Mutating a nanobody against a RelE/ParE family toxin

The target is a type II toxin-antitoxin system RelE/ParE family toxin from Micrococcaceae.

Target sequence: MSGYTPLLTEAALRALAGLSPRTAGPLLAFVCGSLAGDPRHRSHQLRGELADCRSARRGDYRVLIVLDEESRTMSVADISPRTTVYRTSQRCG

Starting nanobody, numbered sequentially along the chain: DVQLVESGGGLVQPGGSLRLSCAASESTFSLYRMAWYRQGPGEQRELVAVIFSTGSSAYADSVKGRFTISRDNAKNMVYLLMSNLRPEDTAVYYCNRRSRDPWGQGTQVTVSS

The two are predicted to dock like this:
């Protein structure tokens, strides 16, 4: 298998639940589909203290993920509006 | 470097419970995502649960509803509460940040009647 198994945290699930179904549905489909299938090409690595974290964009939203090569999993740490500013590694560290 | 020591394993009957502990020596522990993995006899190591520095967590499907990961940042501890244990949960359990640390010795969990 070439993809990763997506693992959505409670924070990510709550973020999706706070969106309209019209917005949440396609975003979840993206996360569990194309993003999980090839996250290295569909996300970019963050710099500095967030370097263990990758970011993917879909529309007005940003998805923060962490890949685990040992287990081939993709943990979804956060889903938030694209304009959200992260100042610490607390979201992905 | 972060040093991680797993403990709390043992022999338990099916349906039983155990609480695993992971002690970290590093004062910046509260900044790191932590995870539990397990490796059964002859198997590849698999992720069991992950907990982010915020306390938010996710679980492998095989353990959802039975296992709970938690952390105590003041004590630099991560825990795995395992309930309703099954023979297939038999494995050596490891905690790690996944990215840079060598694996520790782990703690053996054996579920057998």
């Amino acid at each position: 298998m070439s993809g990763y198994t997506p693992l959505l945290t409670e924070a990510a699930l709550r973020a999706l639940a706070g969106l309209s179904p019209r917005t949440a549905g396609p975003l979840l489909a993206f996360v569990c589909g194309s993003l999980a299938g090839d996250p290295r090409h569909r996300s970019h690595q963050l710099r500095g203290e967030l370097a263990d974290c990758r970011s993917a964009r879909r529309g007005d939203y940003r998805v923060l993920i962490v890949l685990d090569e040992e287990s081939r999993t993709m943990s979804v740490a956060d889903i938030s509006p694209r304009t959200t500013v992260y100042r610490t590694s607390q979201r992905c560290g | 470097d972060v040093q991680l020591v797993e403990s709390g394993g043992g022999l338990v009957q099916p349906g039983g419970s155990l609480r695993l502990s992971c002690a970290a020596s590093e004062s910046t522990f509260s900044l790191y995502r932590m995870a539990w993995y397990r490796q059964g006899p002859g198997e590849q190591r698999e992720l069991v649960a992950v907990i982010f520095s915020t306390g938010s967590s996710a679980y492998a499907d095989s353990v959802k509803g039975r296992f709970t990961i938690s952390r105590d940042n003041a004590k630099n501890m991560v825990y795995l509460l395992m309930s309703n244990l099954r023979p297939e949960d038999t494995a050596v359990y490891y905690c790690n940040r996944r990215s840079r640390d060598p694996w520790g010795q782990g703690t053996q969990v054996t579920v057998s009647s």

All structures here are computed, and every effect on binding is a prediction rather than a measurement.

Is a nanobody with arginine 33 changed to tyrosine and serine 57 to threonine going to bind worse than the starting design, the initial reference? Yes, it is predicted to bind far worse. In the reference, Arg33 in CDR1 rests against the target's Val66, and Ser57 in CDR2 forms a backbone-to-backbone hydrogen bond with the target's Glu10. The variant cannot be placed reliably on the toxin. Neither mutation can be blamed alone, and both are dropped.

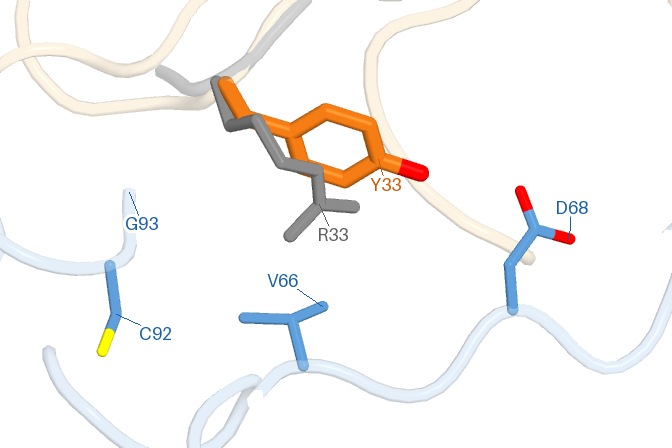
Arginine 33 (gray) to tyrosine (orange), overlaid on the reference pose, with target Val66, Asp68, Cys92 and Gly93 in blue. These views use one predicted model apiece and draw its polar contacts as dashes; the text goes by what most predictions agree on, which may be fewer bonds.

Is the binder improved by changing phenylalanine 52 to arginine? It appears not; predicted binding worsens sharply. Phe52 in CDR2 lies against the target's Thr9, Val66, Ser75 and Ala77, a patch of small, uncharged side chains. With arginine, no convincing binding mode emerges, plausibly because a flexible, charged chain covers that patch less well than a flat, nonpolar ring. Phe52 stays.

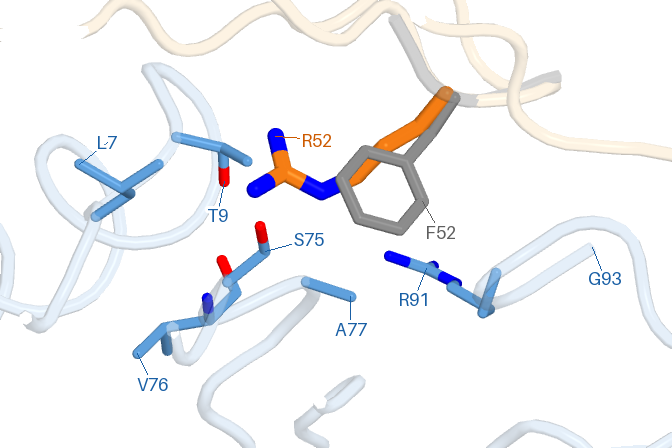
Phenylalanine 52 to arginine, overlaid on the reference pose, near target Thr9, Ser75 and Ala77.

Any binding penalty from valine 50 to glutamine? Yes, a large one is predicted. Val50 in CDR2 only grazes the target's Ser75, whereas glutamine hydrogen-bonds to it, and binder Ser53 gains a bond to the backbone of target Ser89. However, the binder's Arg33, Phe52 and Ala58 lose contact with the target's Val66, Ser75 and Leu7, respectively. The longer polar side chain seems to win its hydrogen bond at the expense of the surrounding fit, so valine is retained.

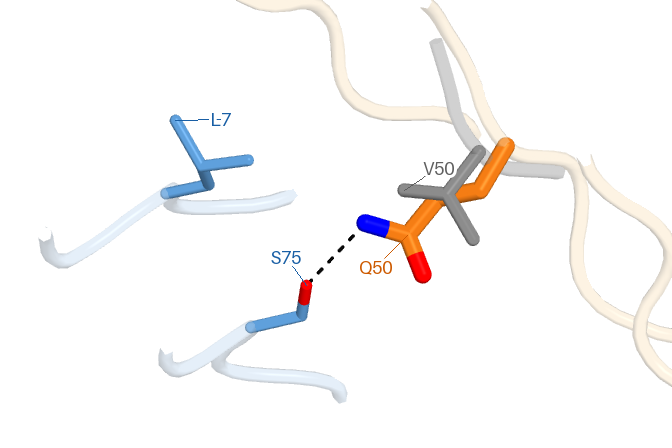
Valine 50 to glutamine, with target Leu7 and Ser75.

Does tyrosine 32 to tryptophan, together with alanine 58 to methionine, help, hurt or make no difference? It hurts badly in the prediction, and neither mutation is kept. Tyr32 in CDR1 has no consistent partner on the toxin, while Ala58 in CDR2 sits against the target's Leu7 and Thr9. The variant yields no trustworthy complex. Methionine may be too bulky for that spot, but this step cannot separate its effect from that of the tryptophan.

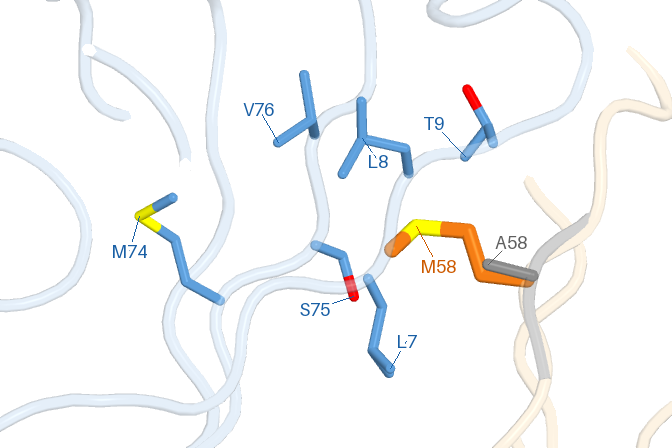
Alanine 58 to methionine, overlaid on the reference pose, near target Leu7, Leu8 and Thr9.

Is the phenylalanine 52 to asparagine variant going to bind worse? Yes, far worse by prediction, again with no dependable placement on the toxin. Asparagine is uncharged, so arginine's charge is probably not the whole reason for the earlier loss. Both mutations remove the broad nonpolar face that covers the target's Val66 and its neighbors. The reference is unchanged.

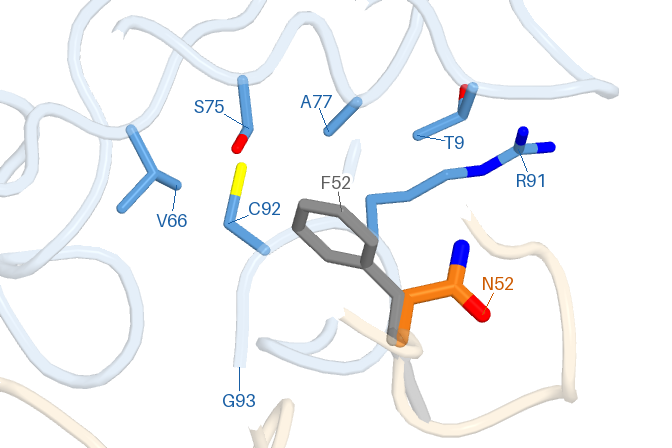
Phenylalanine 52 to asparagine, overlaid on the reference pose, near target Thr9, Val66, Ser75 and Ala77.

Is the binder improved by alanine 58 to glycine? It appears not; computed binding is about the same. Without the methyl group, close contact with the target's Leu7 and Thr9 fades to a light brush along Leu7, Leu8 and Thr9. Elsewhere, binder Arg98 meets target Asp52, while binder Arg33 leaves target Val66. These shifts may offset each other, and the starting design remains the reference.

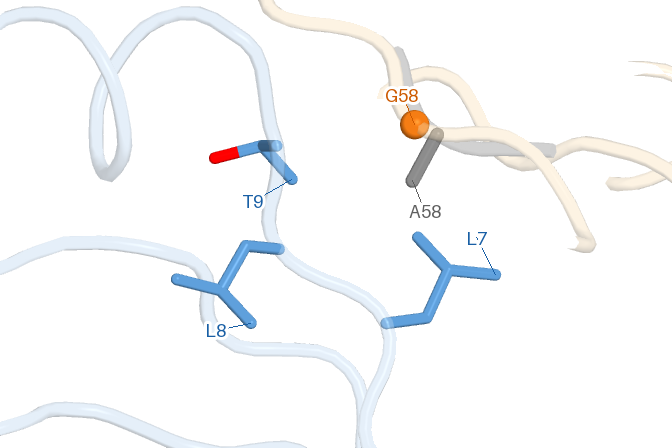
Alanine 58 to glycine, with target Leu7, Leu8 and Thr9.

Any binding penalty from serine 56 to valine? Yes, the model predicts one. Ser56 in CDR2 hydrogen-bonds to the backbone of the target's Ala11. Valine presses against target Thr9 and Ala11, and binder Ser99 gains contact with target Glu70, but a hydrocarbon side chain cannot make the hydrogen bond. This suggests that the site needs a polar partner more than extra nonpolar surface. The mutation is discarded.

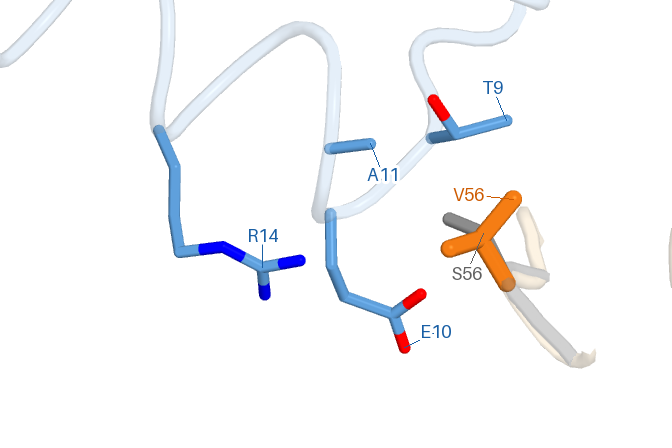
Serine 56 to valine, with target Thr9, Glu10, Ala11 and Arg14.

How does serine 99 to leucine rate: helpful, harmful or neutral? Harmful to predicted binding, so it is not carried forward. Ser99 in CDR3 has no lasting target contact in this reference, and leucine reaches the target's Asp68. That carboxylate already hydrogen-bonds with Tyr37 of the binder's framework, and a greasy neighbor may shield it from water while offering nothing polar in return.

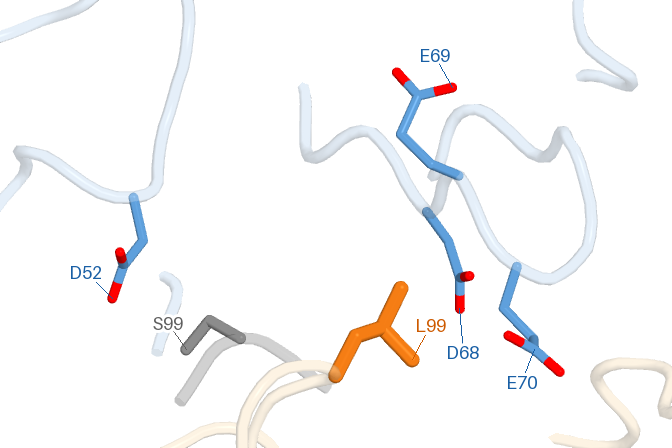
Serine 99 to leucine, with target Asp52, Asp68, Glu69 and Glu70.

Is a variant combining tyrosine 32 to arginine and serine 57 to arginine going to bind worse? No, it is predicted to bind better, and it becomes the reference. Arg32 forms a salt bridge with the target's Glu49, where tyrosine had no steady partner. Arg57 preserves the backbone pairing with target Glu10 and adds a salt bridge, close contact and further hydrogen bonding to the same residue.

Elsewhere, binder Ser53 gains hydrogen bonds to the backbone of target Gly93 and binder Arg98 meets target Asp52, although the framework's Arg45 and Trp103 lose touch with target Glu70. Matching positive charges to acidic residues is a likely source of the gain, but neither arginine can be credited separately.

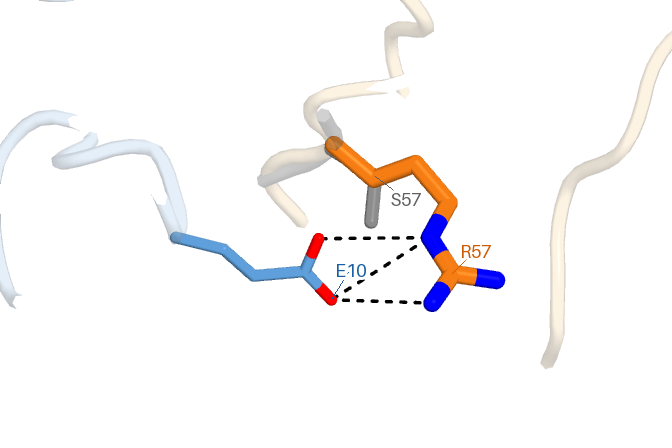
Serine 57 to arginine, with target Glu10.

Is this new reference improved by arginine 32 to histidine plus arginine 33 to tyrosine? It appears not; expected binding falls steeply, and both arginines stay. In the reference, Arg32 pairs with target Glu49, while Arg33 forms a salt bridge with target Asp52 and leans on target Val66. The variant has no reliable bound arrangement. Stripping positive charge from CDR1 beside these acidic residues is a plausible cause, as is a poor fit of the new rings.

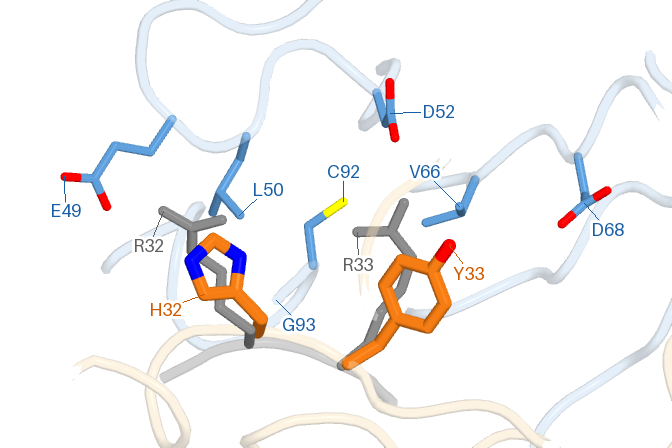
Arginine 32 to histidine and arginine 33 to tyrosine, overlaid on the reference pose, near target Glu49, Asp52 and Val66.

Any binding penalty from phenylalanine 52 to tyrosine with arginine 57 to threonine? Yes, a heavy predicted penalty, and the pair is dropped. Phe52 now touches the target's Cys92 and Gly93 as well as its original patch, and Arg57 holds target Glu10. The variant's position on the toxin is uncertain. Tyrosine's hydroxyl may be hard to accommodate, and threonine cannot form a salt bridge, but the share of each is unknown.

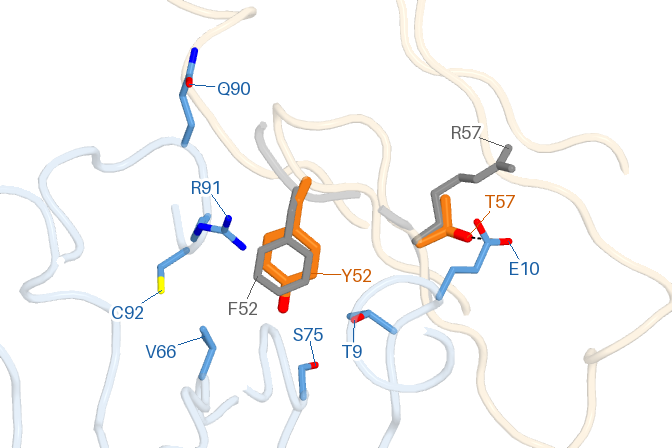
Phenylalanine 52 to tyrosine and arginine 57 to threonine, near target Thr9, Glu10, Val66 and Cys92.

Does threonine 54 to asparagine help, hurt or leave things level? It hurts modeled binding. Thr54 in CDR2 skims the target's Gln90, Arg91 and Gly93, whereas asparagine makes no stable contact. Binder Arg32 gains a salt bridge to target Asp52, but binder Ser53 loses its side-chain hydrogen bond to the backbone of target Gly93. A looser hold on the toxin's C-terminal tail may explain the loss. Threonine stays.

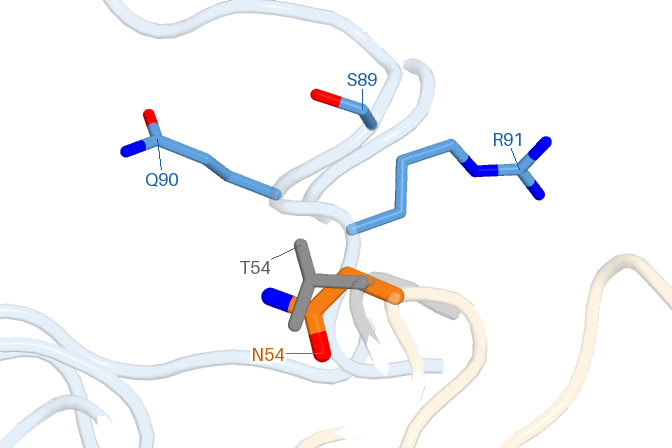
Threonine 54 to asparagine, with target Ser89, Gln90 and Arg91.

Is alanine 58 to glycine going to weaken binding now that the binder has Arg32 and Arg57? No, predicted binding improves, and this variant becomes the reference. As before, glycine trades alanine's snug contact with target Leu7 and Thr9 for a faint touch along that stretch. This time, binder Arg33 also gains a hydrogen bond to the backbone of target Cys92. The local contacts do not explain the benefit, though the smaller residue may let this version of the binder settle differently. A mutation that is neutral in one background can help in another.

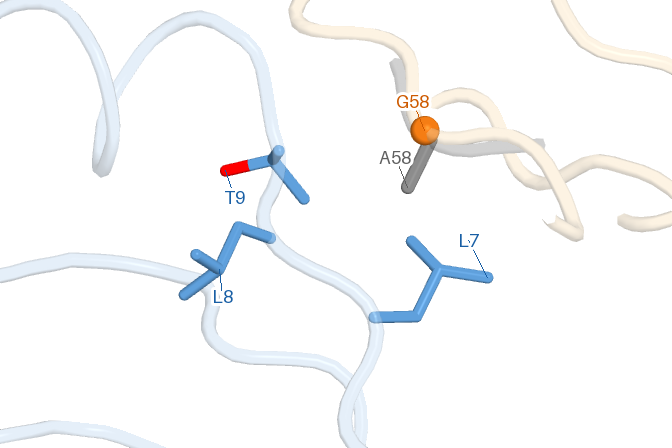
Alanine 58 to glycine, beside target Leu7, Leu8 and Thr9.

With Gly58 in place, is the binder improved by threonine 54 to asparagine? It appears not; predicted binding worsens again, and the mutation is set aside. Thr54 here rests on target Gln90, while asparagine only brushes target Ser89. Binder Arg32 picks up target Asp52 and Gly93, but the binder's Arg33 and Ser53 lose their hydrogen bonds to target Cys92 and Gly93. Both tests of this mutation point to the value of bonds to the tail's backbone.

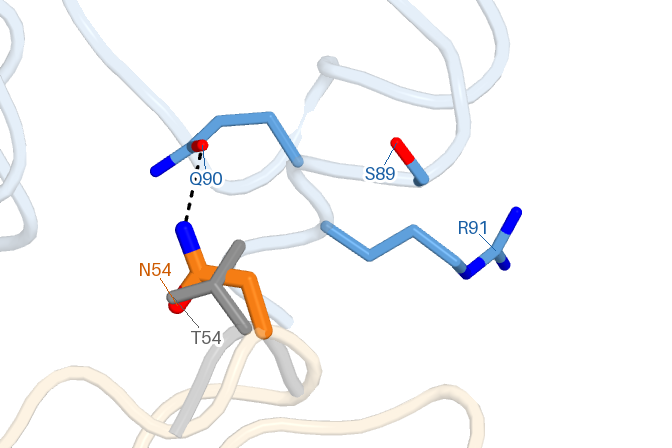
Threonine 54 to asparagine, beside target Ser89, Gln90 and Arg91.

Any binding penalty from serine 99 to glycine? None is predicted, and no bonus either, so the reference stands. In this background, Ser99 hydrogen-bonds to target Asp68 and touches target Glu70, and glycine gives up those contacts. They apparently contribute little, perhaps because water can replace them. Taken with the leucine result, this suggests that the position tolerates losing a side chain better than gaining a large nonpolar one.

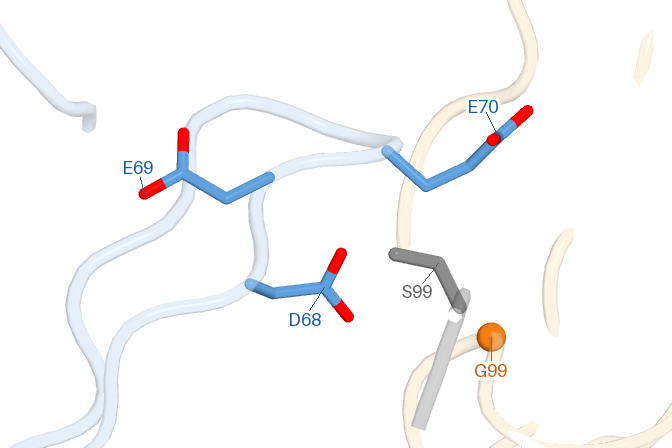
Serine 99 to glycine, with target Asp68, Glu69 and Glu70.

How does serine 56 to asparagine rate: helpful, harmful or neutral? Helpful in the prediction, making this the new reference. Asparagine keeps the hydrogen bond to the backbone of target Ala11, adds bonds to target Thr9 and the backbone of target Ala77, and nestles against Thr9 and Ala11. Binder Arg57 loses a hydrogen bond to target Glu10, and binder Arg98 a salt bridge to target Asp52, but the trade seems worthwhile. The amide offers the close fit that valine had along with the polarity it lacked.

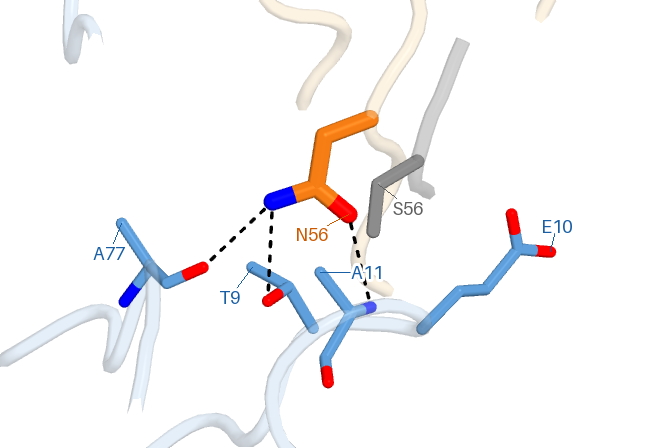
Serine 56 to asparagine, with target Thr9, Glu10, Ala11 and Ala77.

Is the asparagine 56 to glutamine variant going to bind worse? Yes, it is computed to bind far worse. Glutamine still touches target Ala11 but makes none of asparagine's hydrogen bonds. Binder Arg57 also fits less closely against target Glu10, and a new backbone bond between binder Arg33 and target Gly93 does not compensate. The extra methylene probably carries the amide past its partners, so Asn56 is kept.

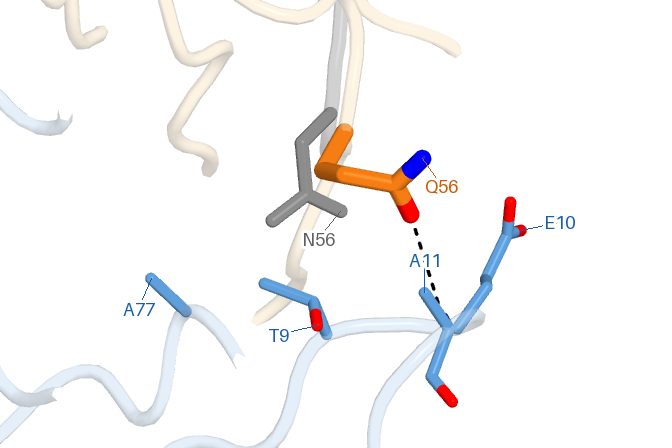
Asparagine 56 to glutamine, with target Thr9, Glu10, Ala11 and Ala77.

Is the binder improved by arginine 33 to proline? It appears not; predicted binding is much weaker, and arginine stays. Proline maintains contact with target Gly93 but loses the hydrogen bond to the backbone of target Cys92. New contacts from binder Phe52 to target Gly93 and from binder Arg98 to target Val66 do not rescue it. Proline also removes a positive charge and a backbone hydrogen-bond donor, and may strain the end of CDR1.

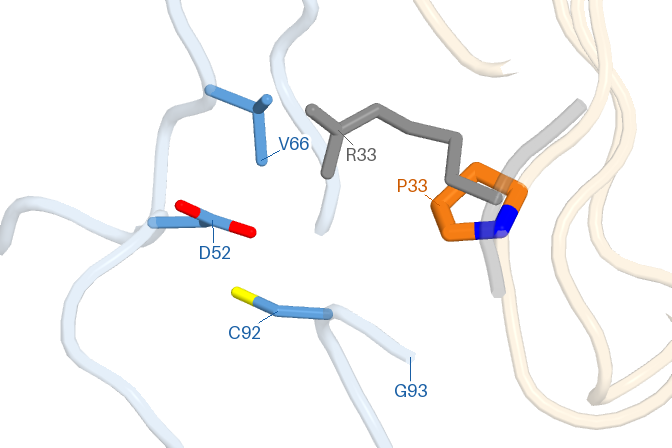
Arginine 33 to proline, with target Asp52, Val66, Cys92 and Gly93.

The best design overall carries tyrosine 32 to arginine, serine 56 to asparagine, serine 57 to arginine and alanine 58 to glycine. It is predicted to bind far better than the starting nanobody, and its interface is modeled with confidence.

Final sequence: DVQLVESGGGLVQPGGSLRLSCAASESTFSLRRMAWYRQGPGEQRELVAVIFSTGNRGYADSVKGRFTISRDNAKNMVYLLMSNLRPEDTAVYYCNRRSRDPWGQGTQVTVSS

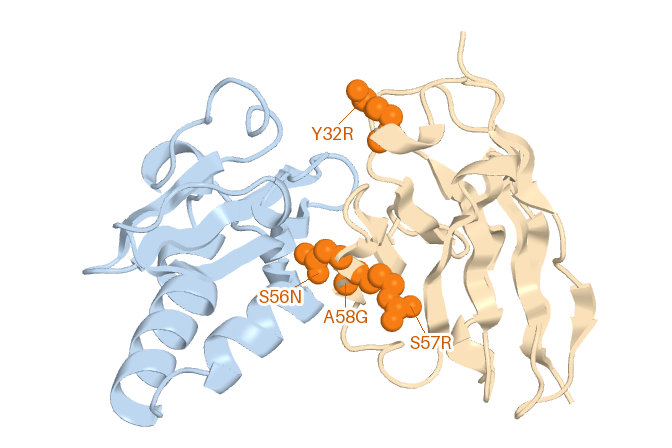
The whole final complex, with the target in pale blue, the binder in pale orange and the side chains that differ from the start as orange spheres.

Against this toxin, the predictions favor an interface centered on CDR2. They call for phenylalanine at binder position 52, covering target Thr9, Val66, Ala77 and Cys92, and a short polar side chain at 56, best of all asparagine, bonding to target Thr9 and the nearby backbone. Arginines at binder positions 32 and 57 are favored as a pair, although only Arg57, facing target Glu10, shows a salt bridge in the final model. With that pair present, glycine is preferred to alanine at 58.

Around this core, the binder's Arg33, Ser53 and Thr54 hold the toxin's tail. The framework also takes part, though these residues are untested by mutation: Tyr37 meets target Asp68, Leu47 meets target Thr73, and Arg45 and Trp103 are back against target Glu70.

The predictions argue against polar or charged replacements for the binder's Phe52, and against proline at 33, glutamine at 50, asparagine at 54, valine or glutamine at 56, and leucine at 99. In these models, a new contact seldom pays if it disturbs the fit around Phe52 or costs a hydrogen bond to the target's backbone.